Researcher: The site on this FAS1 domain-containing protein is mostly helical, with small nonpolar side chains lying among charged and polar ones. How can a nanobody cover the nonpolar parts while satisfying the polar groups that it takes away from water?

The target sequence is: MRKTFLATVVSAWMALGGTAMADNIVETAQEAGTFETLLAAAQAAGLADALATGENLTVFAPTDDAFAALPDGTVEDLLQPENRDQLAAILSYHVLPRVLTSNQLPGREIHIRTIRESGDRLLAISKDAHTGAVVVDGANVVAADVMADNGVIHVIDAVMLPSD

The starting nanobody is: QVQLQESGGGLVQPGGSLRLSCAASGFTFSLYLMYWVRQAPEKGLEWVSTIFSKGKTTYYKDSVKGRFTVSRDNAKNTLYLQMNSLKPEDAAQYYCARLGTNPSSSDGVYYRGQGTQVTVSS

Structure prediction before any mutation:
Amino acid sequence: MRKTFLATVVSAWMALGGTAMADNIVETAQEAGTFETLLAAAQAAGLADALATGENLTVFAPTDDAFAALPDGTVEDLLQPENRDQLAAILSYHVLPRVLTSNQLPGREIHIRTIRESGDRLLAISKDAHTGAVVVDGANVVAADVMADNGVIHVIDAVMLPSD
Amino acid sequence: QVQLQESGGGLVQPGGSLRLSCAASGFTFSLYLMYWVRQAPEKGLEWVSTIFSKGKTTYYKDSVKGRFTVSRDNAKNTLYLQMNSLKPEDAAQYYCARLGTNPSSSDGVYYRGQGTQVTVSS
Repeated sequence: MRKTFLATVVSAWMALGGTAMADNIVETAQEAGTFETLLAAAQAAGLADALATGENLTVFAPTDDAFAALPDGTVEDLLQPENRDQLAAILSYHVLPRVLTSNQLPGREIHIRTIRESGDRLLAISKDAHTGAVVVDGANVVAADVMADNGVIHVIDAVMLPSD
Repeated sequence: QVQLQESGGGLVQPGGSLRLSCAASGFTFSLYLMYWVRQAPEKGLEWVSTIFSKGKTTYYKDSVKGRFTVSRDNAKNTLYLQMNSLKPEDAAQYYCARLGTNPSSSDGVYYRGQGTQVTVSS
């Protein structure tokens, strides 16, 4: 009975694009297909390995549309090799060194430390107590709690830029 | 070992065309964004083009937009640069490049090949 159920579950997972909770943050974002710019930026910044192998991470992941909303030429410039440090500073602002799910948010604004090494390291996160809508540093969370092996992804509709 | 080998350079008159190729090995080419960069004599490396791992998204330096086209064939582990309407200012050693995975390593900025020379003269 359990053998038949386990075989069916495994087949369904493989048929639907692999094992759901076996994928790390990078693999999960790759499978979603809407994060090509984020993944390219992580490679260009030298952060892809940290996102793939780090433990207990939260990533606020801008969609490709969120990156496209930046001024013309911004992504093109940030991806140039000489801008790697600036790109790493921006991307590390999107990453928390802890798992933070939407259920853990109080119904008020909080400030949470990111993995960014210096400067503006804190994200302001609020959840509307009535609707449950989550805003992080002015960006709307459009899909919360996308679970991965090594953490959680919250999909956001804007790129968060540190104020410093 | 990451290995990149450029070819297809040569001498061409202004307005001419060249197609550069870059053979990649020693890494999973299809997972990495790739760059074309160039270096003219007595100048630093200059970014020319970026292409994402799946080949859909591309970016170009303003001075080459509309004249150069970057592409890739992930089944052949090969990166290409089609250069049309070549100008004397395009003359340079051209490199394909991949960024290193560790920014603190001695190789941390670029893996690149030996390059291929493009010369534009009448």

Modeller: We can compare substitutions one at a time, each against the best design so far, the parent sequence. None of these binders has been made or tested, so all structures and binding effects are predictions. Residues are numbered sequentially along each chain, not by an antibody scheme.

Researcher: In the binder's CDR1, Leu33 rests against target Ala40 and Gln43 and has a backbone hydrogen bond to Gln43. What does leucine 33 to glutamine do?

Modeller: The predicted effect is negative, and the variant has no reliable placement on the target. A polar amide is probably a poor partner for the methyl group of Ala40.

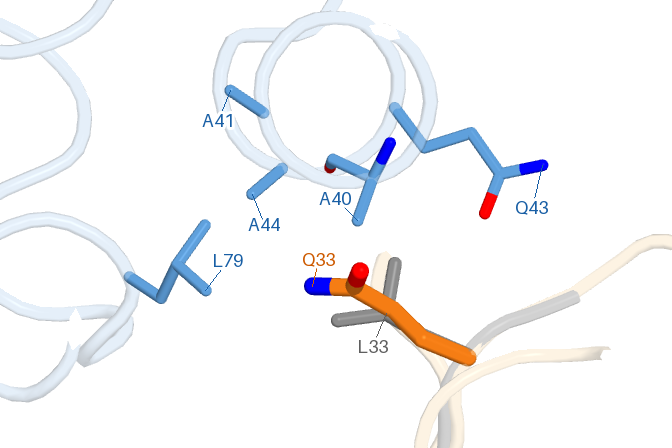
Leucine 33 to glutamine, overlaid on the parent pose near target Ala40 and Gln43, with the old side chain gray, the new one orange and target residues blue. Dashes in these pictures mark polar contacts in a single prediction; the text follows the consensus of the predictions, so the two can differ.

Researcher: Binder Tyr35 hydrogen-bonds to the backbone of target Leu79 and lies against Pro81. What about tyrosine 35 to methionine?

Modeller: That is computed to be unfavorable. The pose is uncertain, but methionine has neither the ring nor the hydroxyl, and either loss could matter.

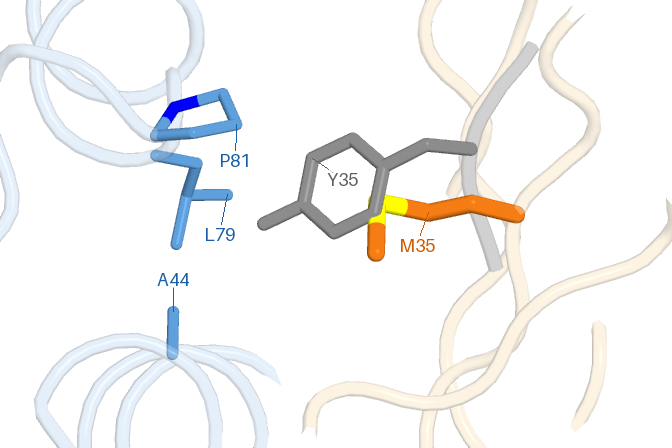
Tyrosine 35 to methionine, beside target Leu79 and Pro81.

Researcher: In CDR2, Phe52 contacts target Glu36, Thr37, Ala40 and Leu79. How does phenylalanine 52 to methionine fare?

Modeller: It is inferior by the score, with no dependable pose. A flexible chain may fill the space among those residues less well than a flat ring.

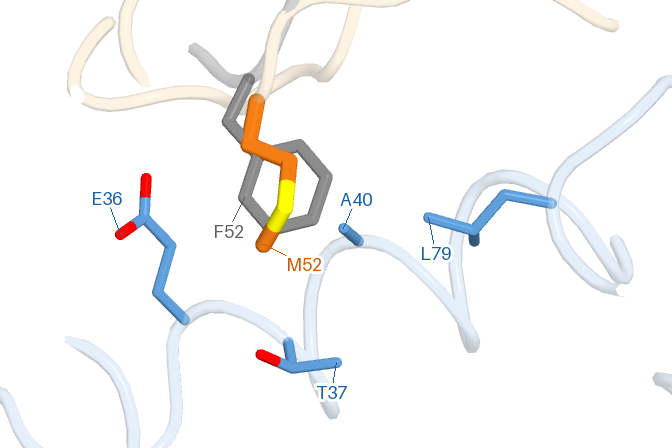
Phenylalanine 52 to methionine, among target Glu36, Thr37, Ala40 and Leu79.

Researcher: Back at the binder's contact with target Ala40 and Gln43, what follows from leucine 33 to histidine?

Modeller: The substitution has a negative predicted effect, and its contacts cannot be assigned with confidence. Histidine's polar, rigid ring probably suits this spot less than a branched hydrocarbon does.

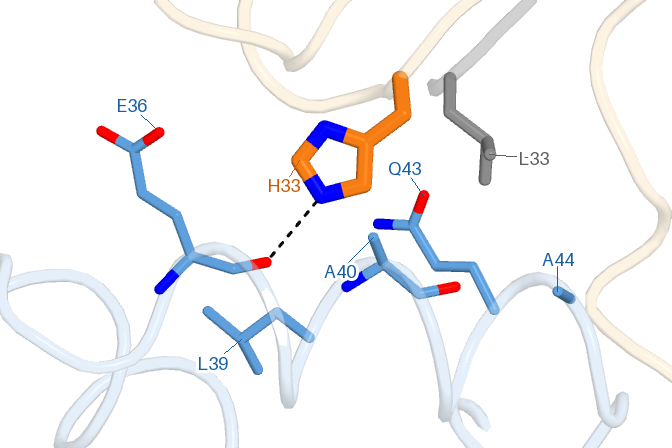
Leucine 33 to histidine, near target Ala40, Gln43 and Ala44.

Researcher: Tyrosine 35 to phenylalanine keeps the binder's ring, which meets target Pro81, and removes the hydroxyl that reaches the Leu79 backbone. What is the result?

Modeller: The variant is inferior by the score and has no trustworthy pose. Since only the hydroxyl is missing, its hydrogen bond seems important, which also fits the methionine result.

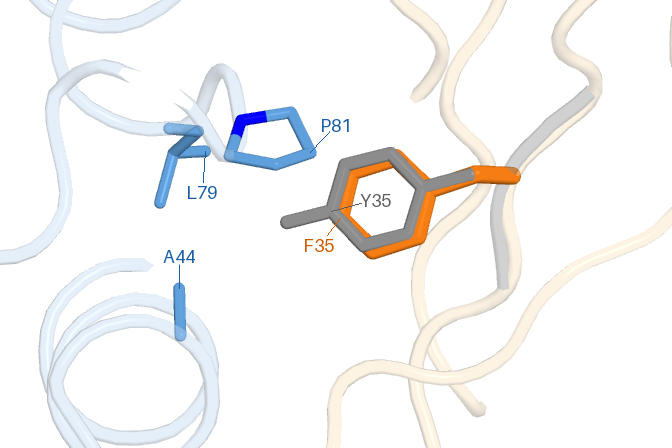
Tyrosine 35 to phenylalanine, overlaid on the parent pose beside target Leu79 and Pro81.

Researcher: And phenylalanine 52 to tryptophan, enlarging the binder ring that sits among target Glu36, Thr37, Ala40 and Leu79?

Modeller: This is computed to be unfavorable, so the starting design remains the parent sequence. No clear pose emerges, though the larger ring may be too bulky for the space.

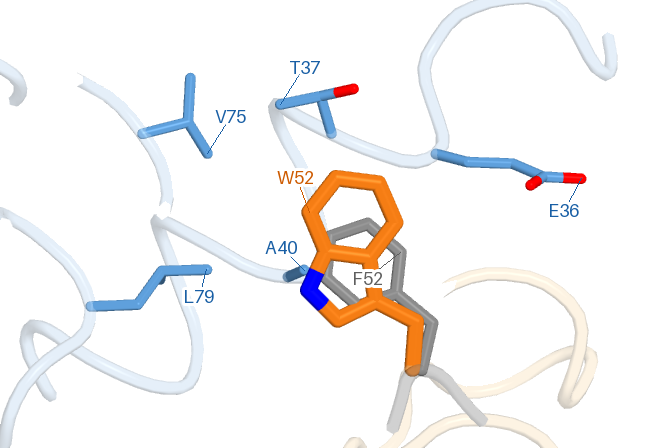
Phenylalanine 52 to tryptophan, with target Glu36, Thr37, Ala40 and Leu79.

Researcher: In CDR3, Val109 only grazes target Arg84. What happens with valine 109 to phenylalanine?

Modeller: The predicted effect is positive, and Phe109 enters the parent sequence. Its ring lies against target Pro81, a common pairing of aromatic and proline rings that may explain the gain. Elsewhere, binder Thr57 gains a hydrogen bond to target Glu36, while binder Lys65 loses its salt bridge with target Glu76.

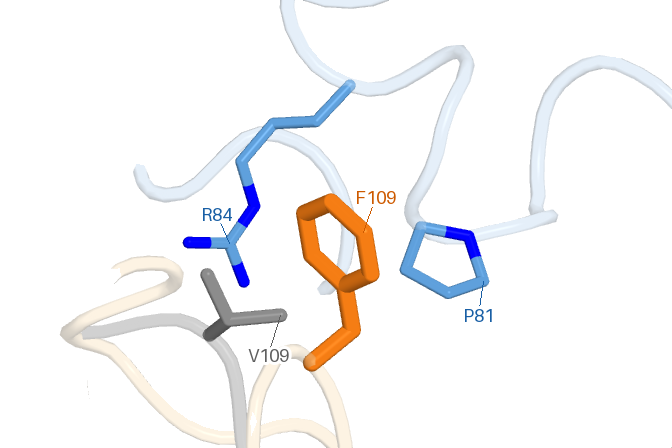
Valine 109 to phenylalanine, near target Pro81 and Arg84.

Researcher: With Phe109 present, binder Phe52 still touches target Glu36, Thr37, Ala40 and Leu79. How does phenylalanine 52 to tryptophan compare here?

Modeller: It is far inferior by the score, again without a reliable pose. Taken with methionine, this suggests that the position needs phenylalanine's size and shape as well as its nonpolar character.

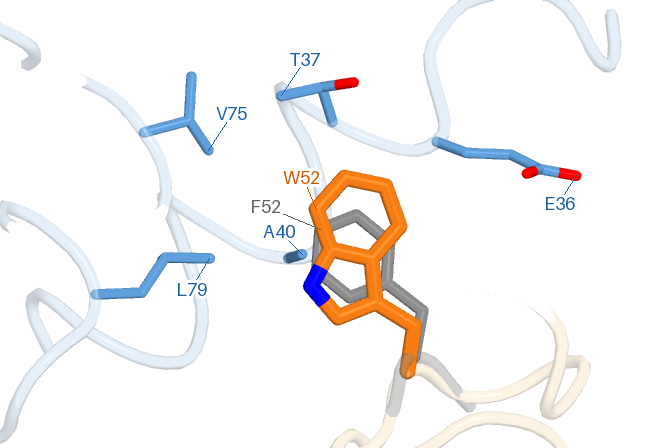
Phenylalanine 52 to tryptophan in the Phe109 parent sequence, near target Thr37, Ala40, Val75 and Leu79.

Researcher: Tyr32 in CDR1 leans on target Gln43. What about tyrosine 32 to histidine?

Modeller: The change is computed to be unfavorable. His32 hardly reaches Gln43, so the smaller ring probably covers it less well. Other contacts shift too: binder Leu33 meets target Ala44 and the Lys65 salt bridge returns, while binder Thr57 and Leu99 lose their contacts with target Glu36 and Pro81, respectively.

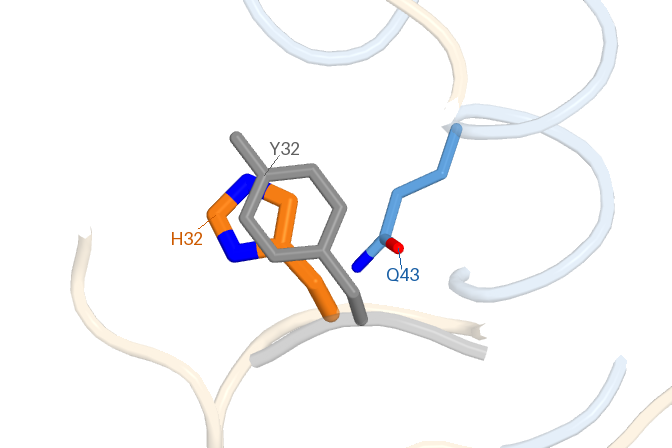
Tyrosine 32 to histidine, next to target Gln43.

Researcher: Gly100 in CDR3 makes a backbone hydrogen bond to target Arg84. What does glycine 100 to asparagine do?

Modeller: The predicted effect is about neutral, and the parent sequence keeps glycine. Asn100 only brushes Arg84, and the contacts do not explain why losing the hydrogen bond costs so little.

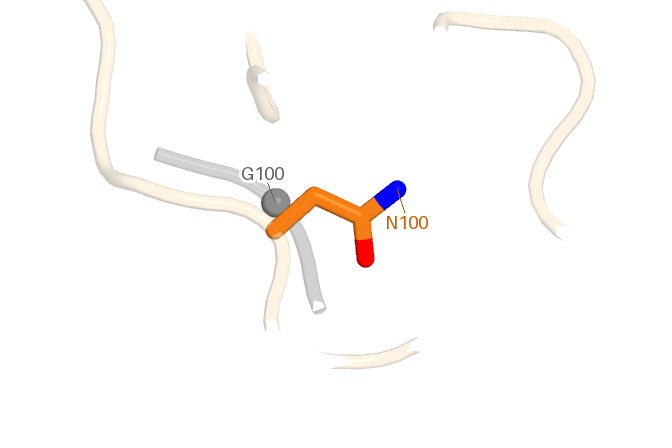
Glycine 100 to asparagine, with no target residue close enough to be drawn.

Researcher: How about leucine 33 to asparagine, where the binder's leucine covers target Ala40 and Gln43?

Modeller: Here the predicted effect is strongly negative, and the binder cannot be placed with confidence. Asparagine is close to leucine in size, so together with glutamine and histidine it points to polarity as the likely problem.

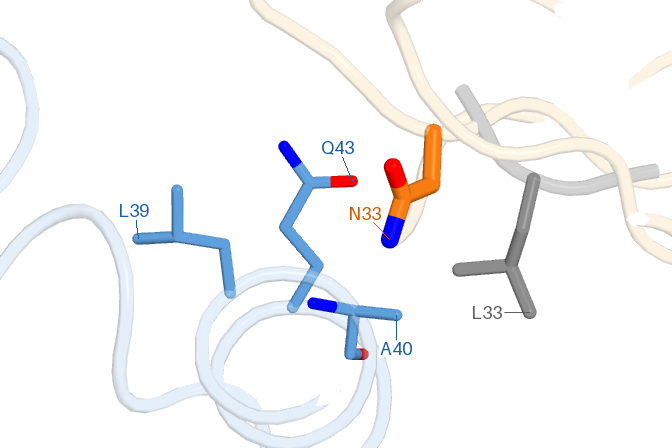
Leucine 33 to asparagine, near target Leu39, Ala40 and Gln43.

Researcher: Leu99 in CDR3 touches target Ala44 and Pro81. What comes of leucine 99 to proline?

Modeller: This variant is far superior by the score and becomes the parent sequence. Pro99 sits against target Gln43 and Ala44. Binder Tyr35 and Trp47 now meet target Pro81 and the Lys65 salt bridge re-forms, while binder Phe109 leaves Pro81 and Thr57 loses its hydrogen bond. Proline restricts the backbone and may hold CDR3 in a shape that seats the whole interface better.

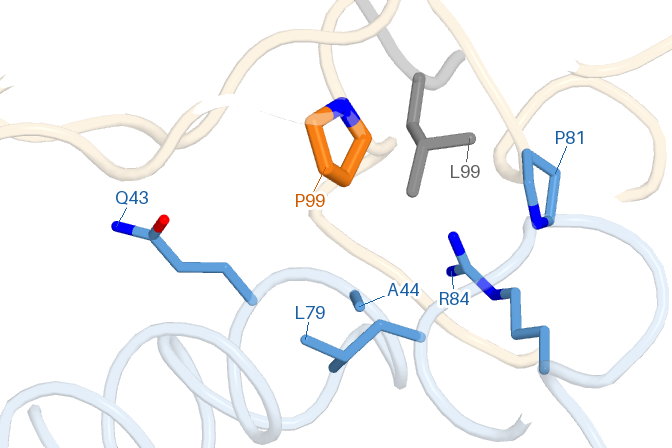
Leucine 99 to proline, with target Gln43, Ala44 and Pro81.

Researcher: Next to Pro99, binder Gly100 has only marginal contact with target Gln43, Gly46 and Arg84. What does glycine 100 to asparagine do in this setting?

Modeller: It is computed to be favorable and is carried forward. Asn100 makes a backbone hydrogen bond to target Arg84. Binder Thr101 settles against target Gln43 and Ala48, and trades its packing against Asp49 for a hydrogen bond between their backbones. Binder Asn102 loses its backbone bond to Arg84, and Pro103 draws back from target Gly46. As the same substitution is neutral beside Leu99, its benefit probably depends on the loop shape that Pro99 sets.

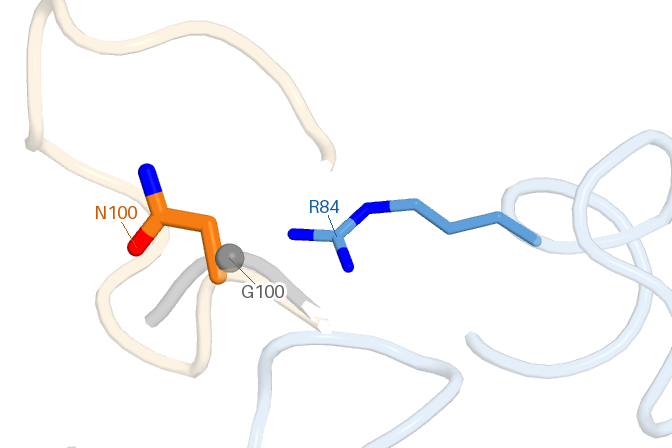
Glycine 100 to asparagine in the Pro99 parent sequence, beside target Arg84.

Researcher: Tyr59 in CDR2 lies across target Val75 and Glu76. What about tyrosine 59 to threonine?

Modeller: That is computed to be highly unfavorable. The binder adopts a different pose, with Thr59 just skimming target Asp128 and Thr131. Threonine is probably too short to replace a ring that helps anchor the original orientation.

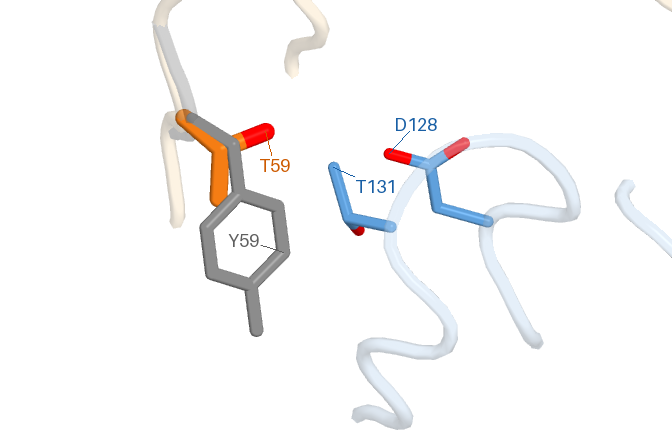
Tyrosine 59 to threonine, with the parent binder overlaid on the new pose near target Asp128 and Thr131.

Researcher: Pro103 in CDR3 scarcely contacts target Gly46. How does proline 103 to tyrosine fare?

Modeller: The predicted effect is positive, and Tyr103 joins the parent sequence. Its backbone hydrogen-bonds to that of target Gly46. It also rests against target Gly46, Arg84 and Ala88 and hydrogen-bonds to Asp85, although binder Tyr110 loses a hydrogen bond to the backbone of target Pro81. The gain could come from the new side chain or from the backbone NH, which proline lacks.

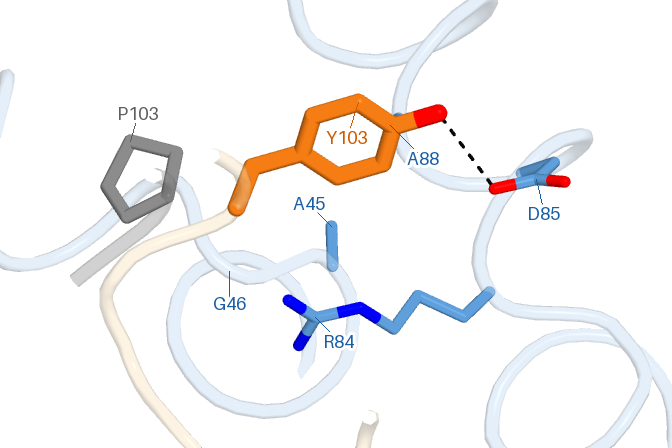
Proline 103 to tyrosine, among target Gly46, Arg84, Asp85 and Ala88.

Researcher: Then what of tyrosine 103 to isoleucine, replacing the residue that meets target Gly46, Arg84, Asp85 and Ala88?

Modeller: The two are about level by the score, so tyrosine stays. Ile103 keeps the backbone hydrogen bond and packing with Gly46 but loses the other contacts. This suggests that the advantage over proline comes mainly from engaging Gly46.

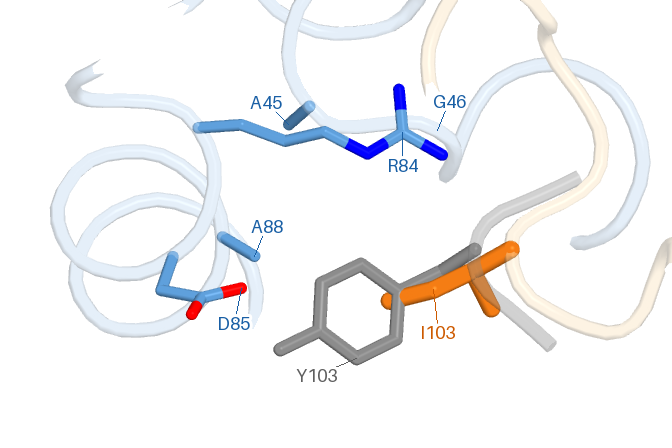
Tyrosine 103 to isoleucine, with target Gly46, Arg84, Asp85 and Ala88.

Researcher: Binder Asn102 lightly touches target Gly46, Asp49 and Arg84. What does asparagine 102 to glutamine change?

Modeller: Essentially no effect is predicted, and asparagine is retained. Gln102 gains a backbone hydrogen bond to Arg84, but a bond that merely replaces one to water may add little.

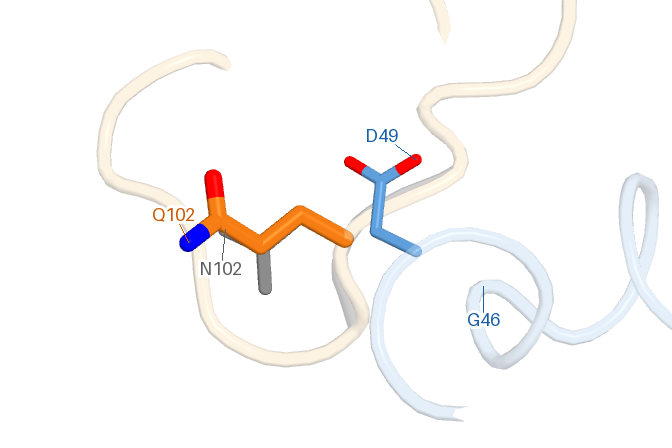
Asparagine 102 to glutamine, near target Gly46 and Asp49.

Researcher: Which design ranks highest overall?

Modeller: The one combining valine 109 to phenylalanine, leucine 99 to proline, glycine 100 to asparagine and proline 103 to tyrosine. It is far superior to the start by the score, and its interface is predicted with confidence.

Its sequence is: QVQLQESGGGLVQPGGSLRLSCAASGFTFSLYLMYWVRQAPEKGLEWVSTIFSKGKTTYYKDSVKGRFTVSRDNAKNTLYLQMNSLKPEDAAQYYCARPNTNYSSSDGFYYRGQGTQVTVSS

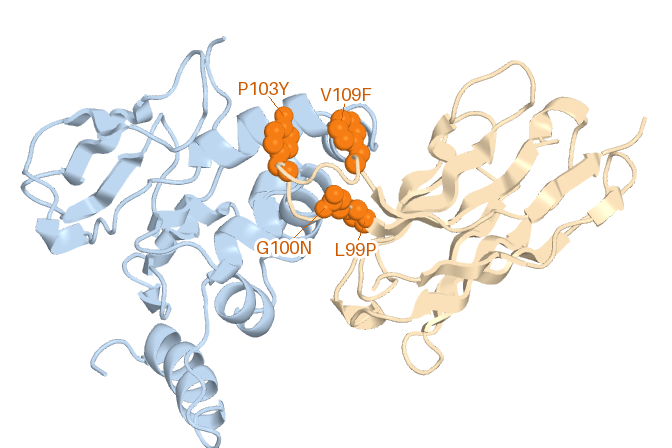
The whole final complex, with the target pale blue, the binder pale orange and the side chains that differ from the start as orange spheres.

Researcher: What does this target want from a binder?

Modeller: The predictions favor closely fitted nonpolar side chains around target Ala40, namely leucine at binder position 33 and phenylalanine at 52. They favor tyrosine at 35 for its hydrogen bond to the target's Leu79 backbone, at 32 against target Gln43, and at 59 over target Val75 and Glu76. Framework Trp47 and Lys65 also contact Glu76, though no variant tests them.

In CDR3, they favor proline at 99 with asparagine at 100, and a residue at 103 whose backbone can pair with target Gly46, with tyrosine and isoleucine serving about equally. Phenylalanine is preferred to valine at 109, and lies against target Arg84 in the final model.

The changes to avoid, by these predictions, are polar residues at binder position 33, loss of the hydroxyl at 35, a larger or more flexible side chain at 52, and smaller ones at 32 or 59.